# Refining a minibinder against a bacterial DUF2948 protein

The surface covered by the binder was a stretch of β-strands and adjoining loops on a bacterial DUF2948 domain-containing protein, where hydrophobic side chains lay among polar and acidic ones. The binder was a helical miniprotein of 85 residues.

Target sequence: MSYKPLQMTAEDRDDLQVIAACLQDALIPLSGMEYDRTSGHFHLIANRFCWECEPENLDGNSYYARVAAGVAFHHVKDVHKKGFDPQSKNELINLLTIHHEENDCIHLIFSGGSEIKLSVNKLSCHLKDVDEPYPTPNQPVHP

Starting binder sequence: MPKPPGKTEKDLREFVFEVIKRQEPSISDEMAEKIVDEIFKDYGDAILEHPDDAALFAHVYFIKQAFNVKDPELAELYKRLAGLN

Predicted structure:
């Protein structure tokens, strides 16, 4: 298996769509999100599904890979979170998509209706894999 | 590809120790074990609840330490552990 770590920068809407595709169905810990108003940086860490990795199938079970990736947005003026359960302090949430809506808003949409809106001065998003891939089942079937 | 962890706290501590060793191969066993203890103090409940994501919670710890510790040498260690070289 030949794995090459991702390192990407998005400065326009088309670039962001590539990052969003890489992050589709990523697992994101709420505790890993941080906004530094002074620097204008909003970052999170994501267990992204490795769409480019070769899957393994064993007896009807799919073993795919996930890899920890850092995601950073720059030029962030404000962060608005909506629909998060305050009782889920260590919960992992699924990222569905990222939209650049007009030049001053980036919209992260999660499963279950949760969302984050970033007010930005301009679009700047960075994705970097920070660890090696490791196996994950797609969605477990409980015995 | 790395082996999936076992499910006990002992298994998951060993797995997190291996995460640290692969991110910083020159780290002493003593320092790595100290960092494992700190990770489990902060995220042990989360790791036990989500054992398939133990590496993810270790990386959450690394990044928070990289930007919050005051000792510049220790901050650089955590940047390397976090993969921010």
């Amino acid at each position: 298996m030949s794995y090459k770590p991702l390192q990407m920068t998005a400065e326009d809407r088309d670039d962001l769509q590539v990052i969003a595709a890489c992050l589709q169905d990523a697992l994101i810990p709420l505790s890993g999100m941080e906004y530094d108003r002074t620097s204008g940086h909003f970052h999170l860490i994501a267990n992204r599904f490795c769409w480019e990795c070769e899957p393994e199938n064993l007896d009807g079970n799919s073993y795919y890979a996930r890899v920890a990736a850092g995601v950073a947005f720059h030029h962030v003026k404000d962060v608005h979170k909506k629909g998060f359960d305050p009782q889920s302090k260590n919960e992992l949430i699924n990222l569905l998509t990222i939209h650049h809506e007009e030049n001053d808003c980036i919209h992260l949409i999660f499963s279950g209706g949760s969302e984050i809106k970033l007010s930005v001065n301009k679009l700047s998003c960075h994705l970097k894999d920070v660890d090696e891939p490791y196996p994950t089942p797609n969605q477990p079937v409980h015995p | 590809m790395p082996k999936p962890p076992g499910k006990t706290e002992k298994d998951l501590r060993e797995f997190v120790f291996e995460v640290i060793k692969r991110q910083e191969p020159s780290i002493s066993d003593e320092m790595a074990e100290k960092i494992v203890d700190e990770i489990f103090k902060d995220y042990g409940d989360a790791i036990l609840e989500h054992p398939d994501d133990a590496a993810l919670f270790a990386h959450v710890y690394f990044i928070k330490q990289a930007f919050n510790v005051k000792d510049p040498e220790l901050a650089e260690l955590y940047k390397r552990l976090a993969g921010l070289n």

The binder's helix 3 lay across target P29, I45, N47 and A68. Helix 1 met the acidic target residues D131 and E132, helix 2 and the following loop reached target N90 and L92, and the N-terminal tail ran along target P133 to P135. Every structure here, and every gain, loss or neutral effect, was a computational estimate rather than a measurement.

## Round 1: M1->R + Y43->R

Binder M1, at the tip of the tail, rested against target A65, P133, Y134 and P135, while Y43 in helix 2 grazed target S31. The variant was predicted to bind worse and was dropped.

Binder R43 formed a hydrogen bond to target S31, but R1 left the methionine's site and only brushed target E56 and L58. Lost tail packing may have outweighed the new polar contacts, although neither substitution was tested alone.

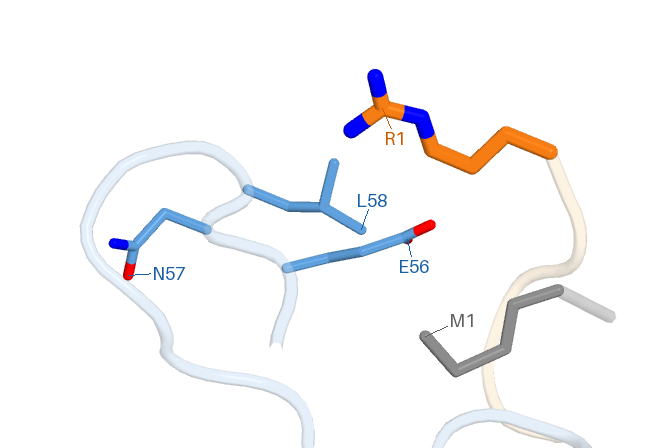
M1->R near target E56, N57 and L58, with the old binder laid onto the new pose, the old side chain in gray, the new one in orange and target residues in blue. These views use one predicted model apiece and draw its polar contacts as dashes; the text follows the consensus of the predictions, so the two can differ.

## Round 2: M1->V + R22->Y

Binder M1 covered the patch around target Y134, and R22 in helix 1 formed salt bridges with target D131 and E132. According to the model, the pair likely diminished binding sharply, so the starting design stayed.

The variant could not be placed reliably on the target. Valine may have been too short to fill the methionine's site, but the loss could not be assigned to either substitution.

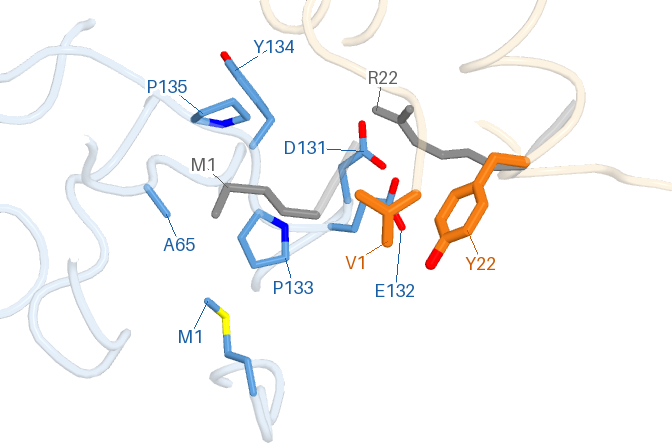
M1->V + R22->Y laid onto the earlier design's pose, with target residues including A65 and D131 to P135.

## Round 3: D53->Q

Binder D53, in the loop before helix 3, hydrogen-bonded to target N47 and leaned on target L92. With glutamine there, the binder ended up with better predicted binding and became the running best.

Q53 kept both contacts, and binder K64 gained a salt bridge with target E34. A longer, neutral amide plausibly suited a partly covered position beside a leucine, since shielding a carboxylate from water is costly.

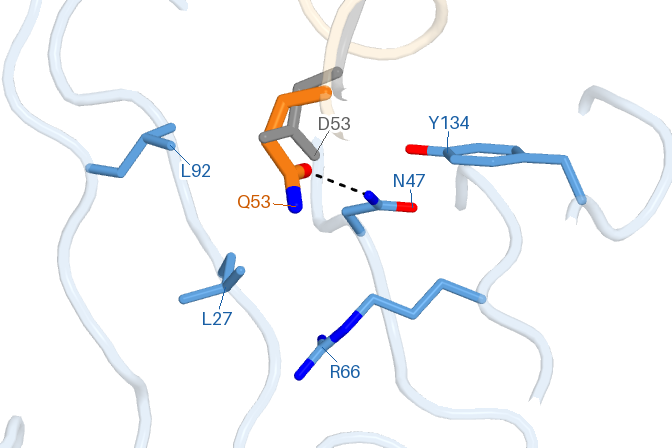
D53->Q with target L27, N47, R66, L92 and Y134.

## Round 4: R22->E + A46->D + E49->D + F67->Y

Binder R22 paired with target D131. In helix 2, A46 touched target N90 and E49 just reached it, while F67 in helix 3 lay against target H43. Swapping in these residues left a much weaker binder in the prediction, and none was kept.

No dependable pose emerged. Glutamate at position 22 would have faced the acidic target D131 and E132, making repulsion a reasonable suspect, though the other substitutions could have contributed.

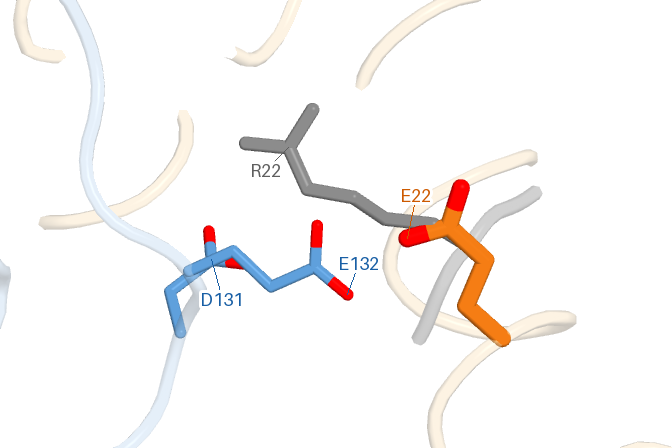
R22->E with target D131 and E132.

## Round 5: F57->I + K64->I

In helix 3, F57 contacted target L92, while K64 hydrogen-bonded to the backbone of target S31 and paired with target E34. Computed binding after the substitutions was far worse than that of the running best, and both were discarded.

The model gave no trustworthy arrangement of the complex. Isoleucine could supply neither of the lysine's polar interactions and offered less surface than phenylalanine, so either change might have been responsible.

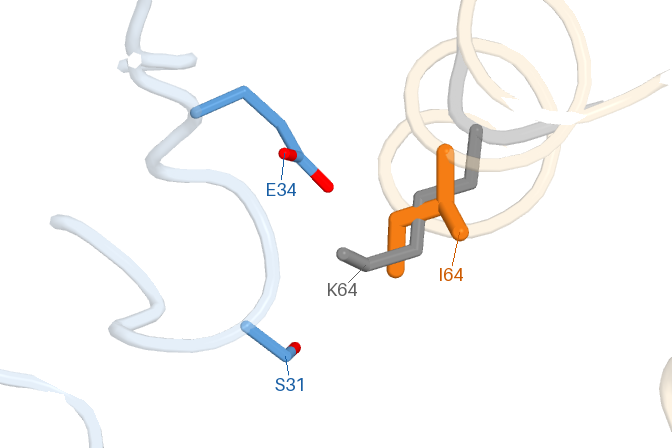
K64->I with target S31 and E34.

## Round 6: Y61->F + I63->F

Also in helix 3, Y61 had no lasting contact with the target, and I63 touched target I45. This variant was a keeper, predicted to bind better.

Binder F63 reached target H43 as well as I45, and binder V60 also came against that isoleucine. F61 still made no steady contact. The larger ring at 63 probably covered the strand surface more fully, although an effect of F61 within the binder could not be excluded.

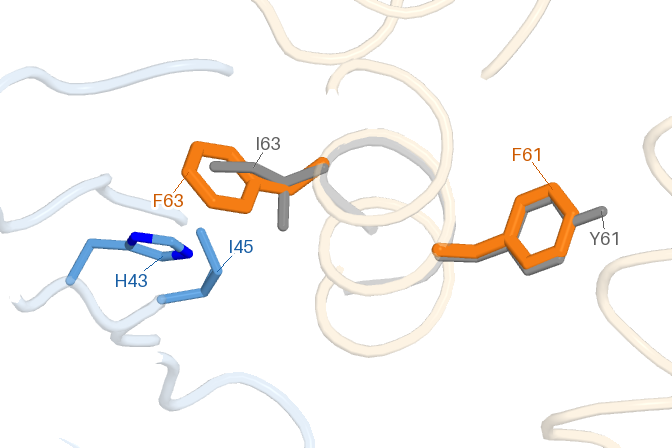
I63->F + Y61->F with target H43 and I45.

## Round 7: D45->I + F63->S

Binder D45 in helix 2 skimmed target N90, and binder F63 covered target H43 and I45. From what the model said, the pair likely diminished binding, and the running best stood.

Binder S63 hydrogen-bonded to target H43 and still touched target I45, while the new isoleucine found no steady partner. A small polar side chain seemed a poor exchange for the aromatic ring, though the helix 2 change may have shared the cost.

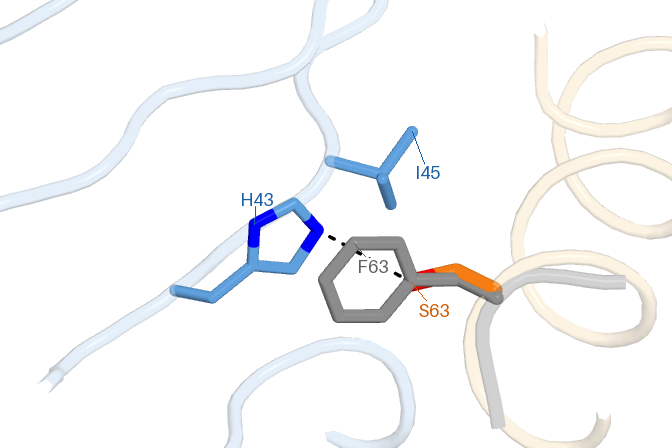
F63->S with target H43 and I45.

## Round 8: E49->K + N68->H

Binder E49 made only glancing contact with target N90, and N68, at the end of helix 3, had no consistent partner. With this pair, the binder ended up binding better in the model, and both were carried forward.

K49 formed a salt bridge with target E91, and H68 a hydrogen bond with target E34. Binder Y43 and F57 also settled against target N90. Each new side chain complemented an acidic residue, so either or both could have produced the gain.

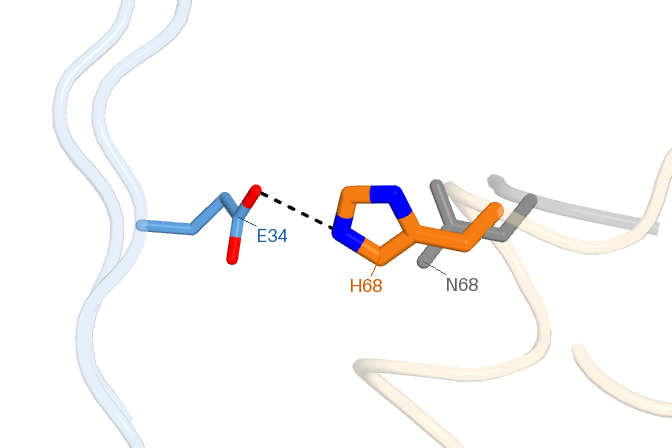
N68->H with target E34.

## Round 9: K64->R

Binder K64 hydrogen-bonded to the backbone of target S31 and M33 and paired with target E34. Swapping in arginine left predicted binding about equally good, so lysine stayed.

R64 preserved the links to target S31 and E34 but lost the one to M33, while binder N85 gained a backbone hydrogen bond to target K128. Either long, positive side chain appeared able to serve this site.

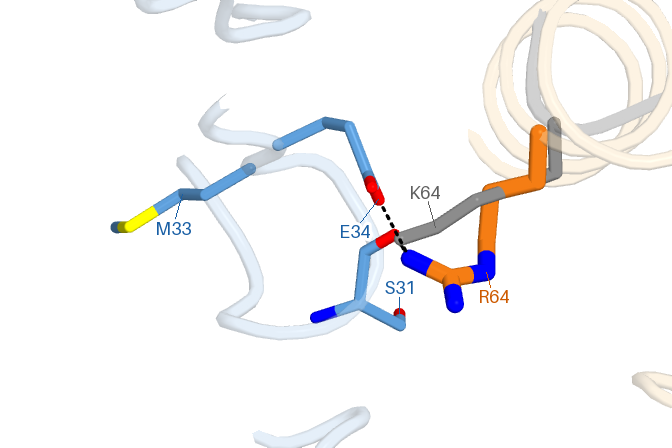
K64->R with target S31, M33 and E34.

## Round 10: P2->L + P4->M + R22->N + A82->V

In the binder's tail, P2 lay against target E132 and Y134, and P4 against target Y63 and P135. Binder R22 bridged target D131 and E132, and A82 in helix 4 grazed target V130. Modelled binding afterwards was far worse than that of the running best, and the set was dropped.

L2 made a backbone-to-backbone hydrogen bond with target P133 in place of the proline's packing, and M4 kept the old partners. N22 scarcely reached target E132, and V82 only brushed target I45 and V130. Likely costs were a floppier tail and a residue too short at 22, but their shares were unresolved.

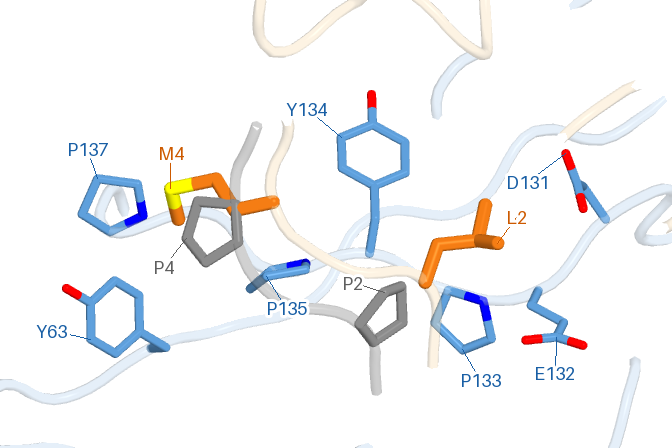
P2->L + P4->M with target Y63, D131 to P135, and P137.

## Round 11: Q23->W

Binder Q23 in helix 1 hydrogen-bonded to the backbone of target V130. The tryptophan variant was dropped, with much worse predicted binding.

W23 lay against target D131 and hydrogen-bonded to it instead. In helix 3, F57, H59 and K64 lost contacts with target N90, A68 and M33, respectively. The bulky ring apparently sacrificed a useful backbone bond and disturbed the seating of that helix.

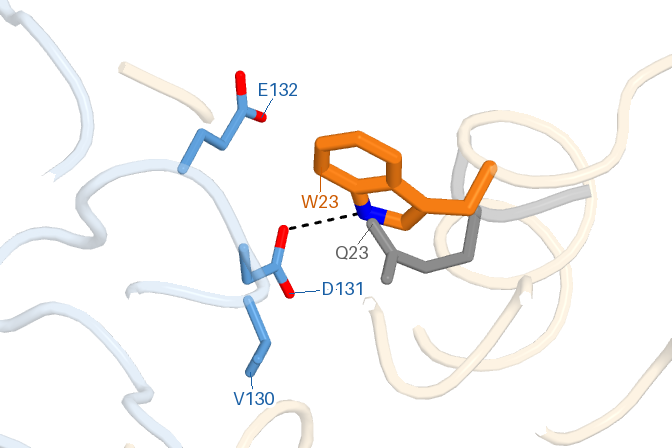
Q23->W with target V130, D131 and E132.

## Round 12: I20->V + Y43->F + K64->R + K79->L

Binder I20 in helix 1 and K79 in helix 4 had no persistent target contacts. Binder Y43 touched target N90, and K64 engaged target S31, M33 and E34. The model indicated that the combination likely enhanced binding, and it became the running best.

F43 stayed against target N90, R64 held target S31 and E34, and V20 and L79 found no steady partners. These contacts did not explain the gain. Because K64->R alone had been neutral, the other substitutions probably contributed, perhaps through the binder's own packing.

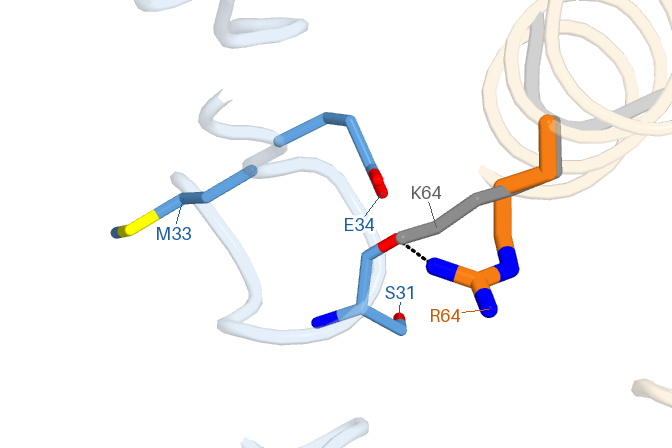
K64->R beside target S31, M33 and E34.

## Round 13: R22->Y + V69->A

Binder R22 still formed salt bridges with target D131 and E132, while V69, in the loop after helix 3, had no stable target contact. The binder ended up with better computed binding, and both substitutions were kept.

Y22 rested on target E132 without the salt bridges. Binder F15 gained contact with target Y134, and binder L84 with target V130, so added packing may have compensated. Position 22 evidently did not need a charge. This cast suspicion on M1->V in round 2, although the surrounding sequence had since changed.

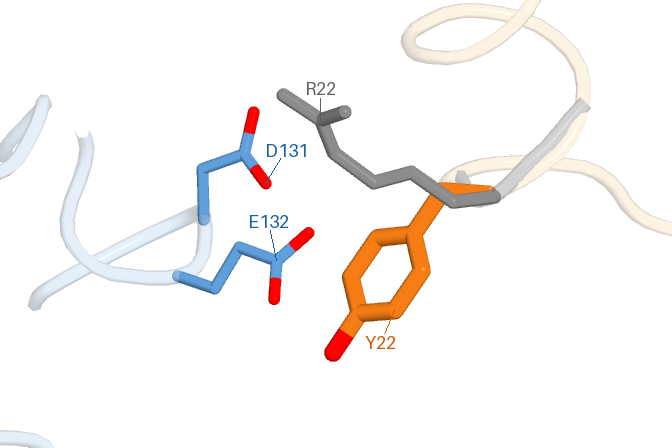
R22->Y with target D131 and E132.

## Round 14: F43->N + H59->F

Binder F43 touched target N90. H59 in helix 3 sat against target A68, V130 and D131, hydrogen-bonding to the aspartate. Swapping in the pair was predicted to leave a far weaker binder, and it was set aside.

The complex had no reliable predicted pose. Phenylalanine at 59 could not have replaced the hydrogen bond and may have covered the carboxylate without satisfying it. Losing the ring at 43 was another possible cause.

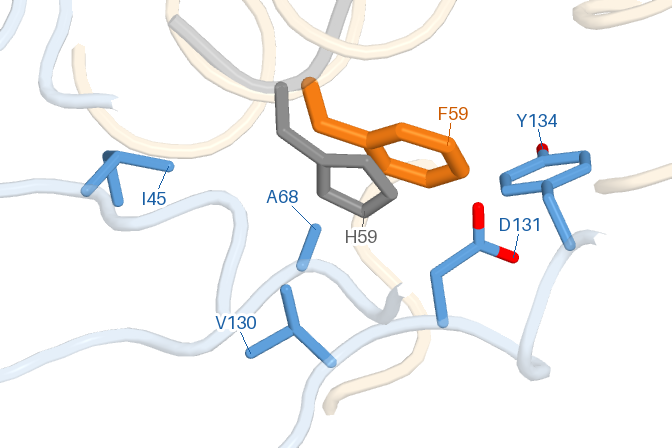
H59->F with target I45, A68, V130, D131 and Y134.

## Round 15: P2->K + L84->K

Binder P2 contacted target E132 and Y134, and L84, near the binder's C-terminus, lay on target V130. Predicted binding with the lysines was worse than that of the running best, so neither was retained.

K2 added salt bridges to target D131 and E132 and a backbone hydrogen bond with P133, while K84 moved to target H43. Binder M1 lost target A65, and binder D52 lost its hydrogen bond to target T136. The new charge pairs apparently did not repay the loss of proline's rigidity or leucine's packing.

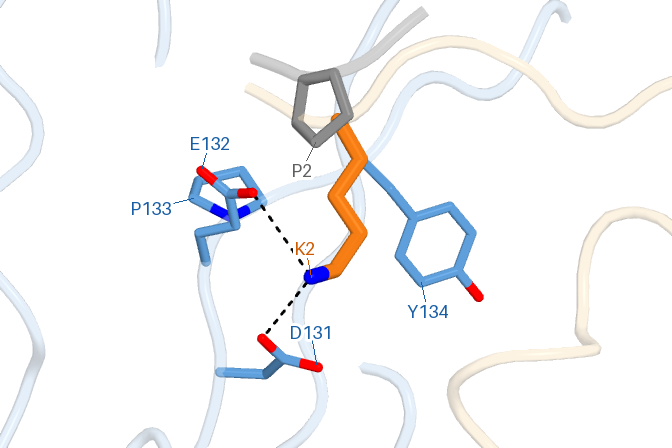
P2->K with target D131, E132, P133 and Y134.

## Round 16: P4->W + L56->Y

Binder P4 nestled against target L58, Y63 and P135, and L56 in helix 3 against target I45, A46 and N47. The variant was computed to bind far worse and was dropped.

Y56 extended to target P29, L92 and Y134 and hydrogen-bonded to the backbone of target I45. W4 touched target Y63 and P137, but binder M1 came away from target A65, P133 and Y134. One or both larger rings probably displaced the tail, at a cost the added contacts did not offset.

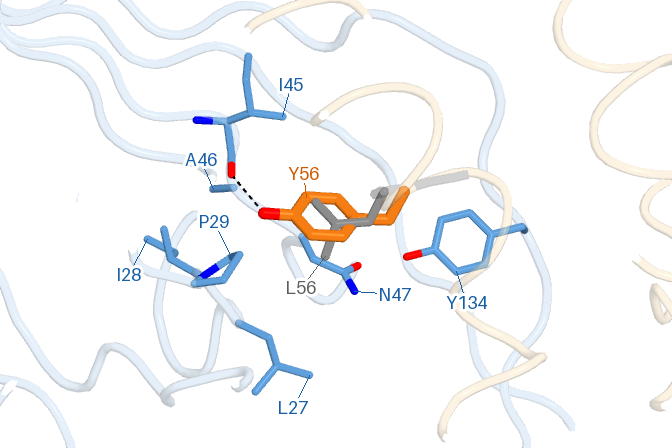
L56->Y with target L27 to P29, I45 to N47, and Y134.

## Round 17: K3->R

Binder K3, between the tail's prolines, lightly touched target P135. By the model's estimate, arginine likely had little effect on binding, and the running best was unchanged.

R3 formed a salt bridge with target D59. Such a pair may have added little because water competes well for exposed charges.

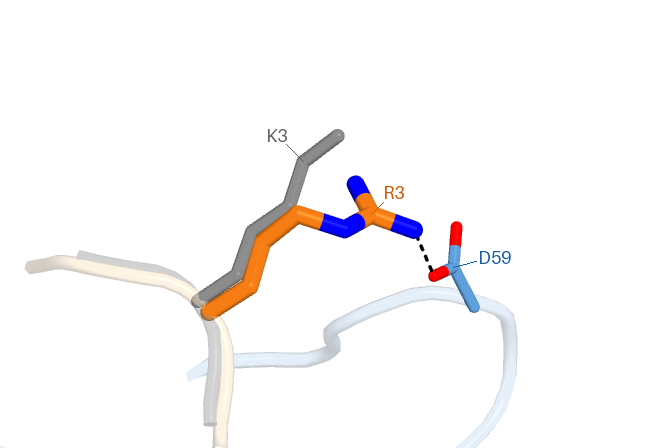
K3->R with target D59.

## Round 18: G83->W

Binder G83, in the loop after helix 4, made a backbone hydrogen bond to target K128. With tryptophan, the binder ended up binding far worse in the prediction, and glycine stayed.

W83 kept that bond and lay against target V130 and D131. However, binder L84 lost target V130, L56 lost target I45, and D52 lost target T136. The ring probably crowded its neighbours or strained a turn suited to glycine.

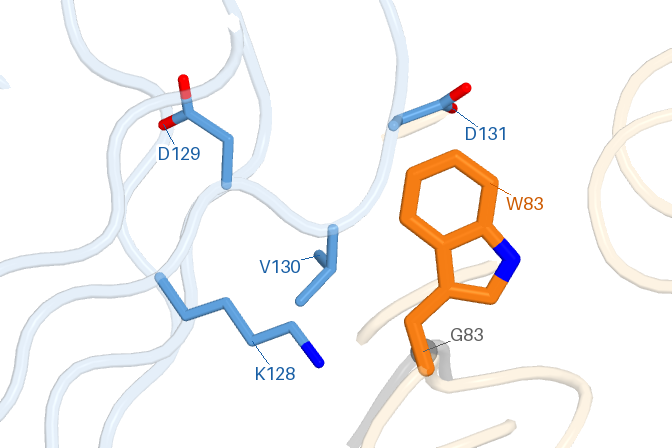
G83->W with target K128, D129, V130 and D131.

## The final design

The overall best was the design from round 13, predicted to bind far better than the start. It carried I20->V + R22->Y + Y43->F + E49->K + D53->Q + Y61->F + I63->F + K64->R + N68->H + V69->A + K79->L.

Final binder sequence: MPKPPGKTEKDLREFVFEVVKYQEPSISDEMAEKIVDEIFKDFGDAILKHPDQAALFAHVFFFRQAFHAKDPELAELYLRLAGLN

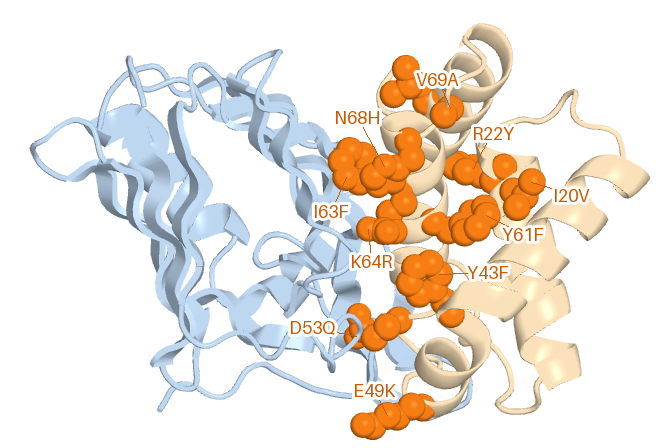
The final complex, with the target in pale blue, the binder in pale orange and side chains that differ from the start as orange spheres.

## What this target wants from a binder

The predictions favored a hydrophobic face on helix 3, with binder L56, V60 and an aromatic F63 around target I45, and F57 against target L92. They also favored a tail with methionine at 1 and prolines at 2 and 4, lying along target Y134 and P135.

Around this core, the preferred designs offered hydrogen bond donors or positive charges to the target's acids: binder H59 to D131, K49 to E91, and H68 plus lysine or arginine at 64 to E34. Single substitutions gave the clearest evidence, favoring glutamine over aspartate at binder position 53, and glutamine at 23 and glycine at 83 over tryptophan. Binder position 22 accepted arginine or tyrosine, both large enough to lie against target E132.

The predictions disfavored variants that dislodged the tail, removed the polar groups at binder positions 59 or 64, or set an acid opposite target D131 and E132, although these lessons came from combined substitutions. Extra bulk and new salt bridges generally brought no predicted benefit when they displaced existing packing.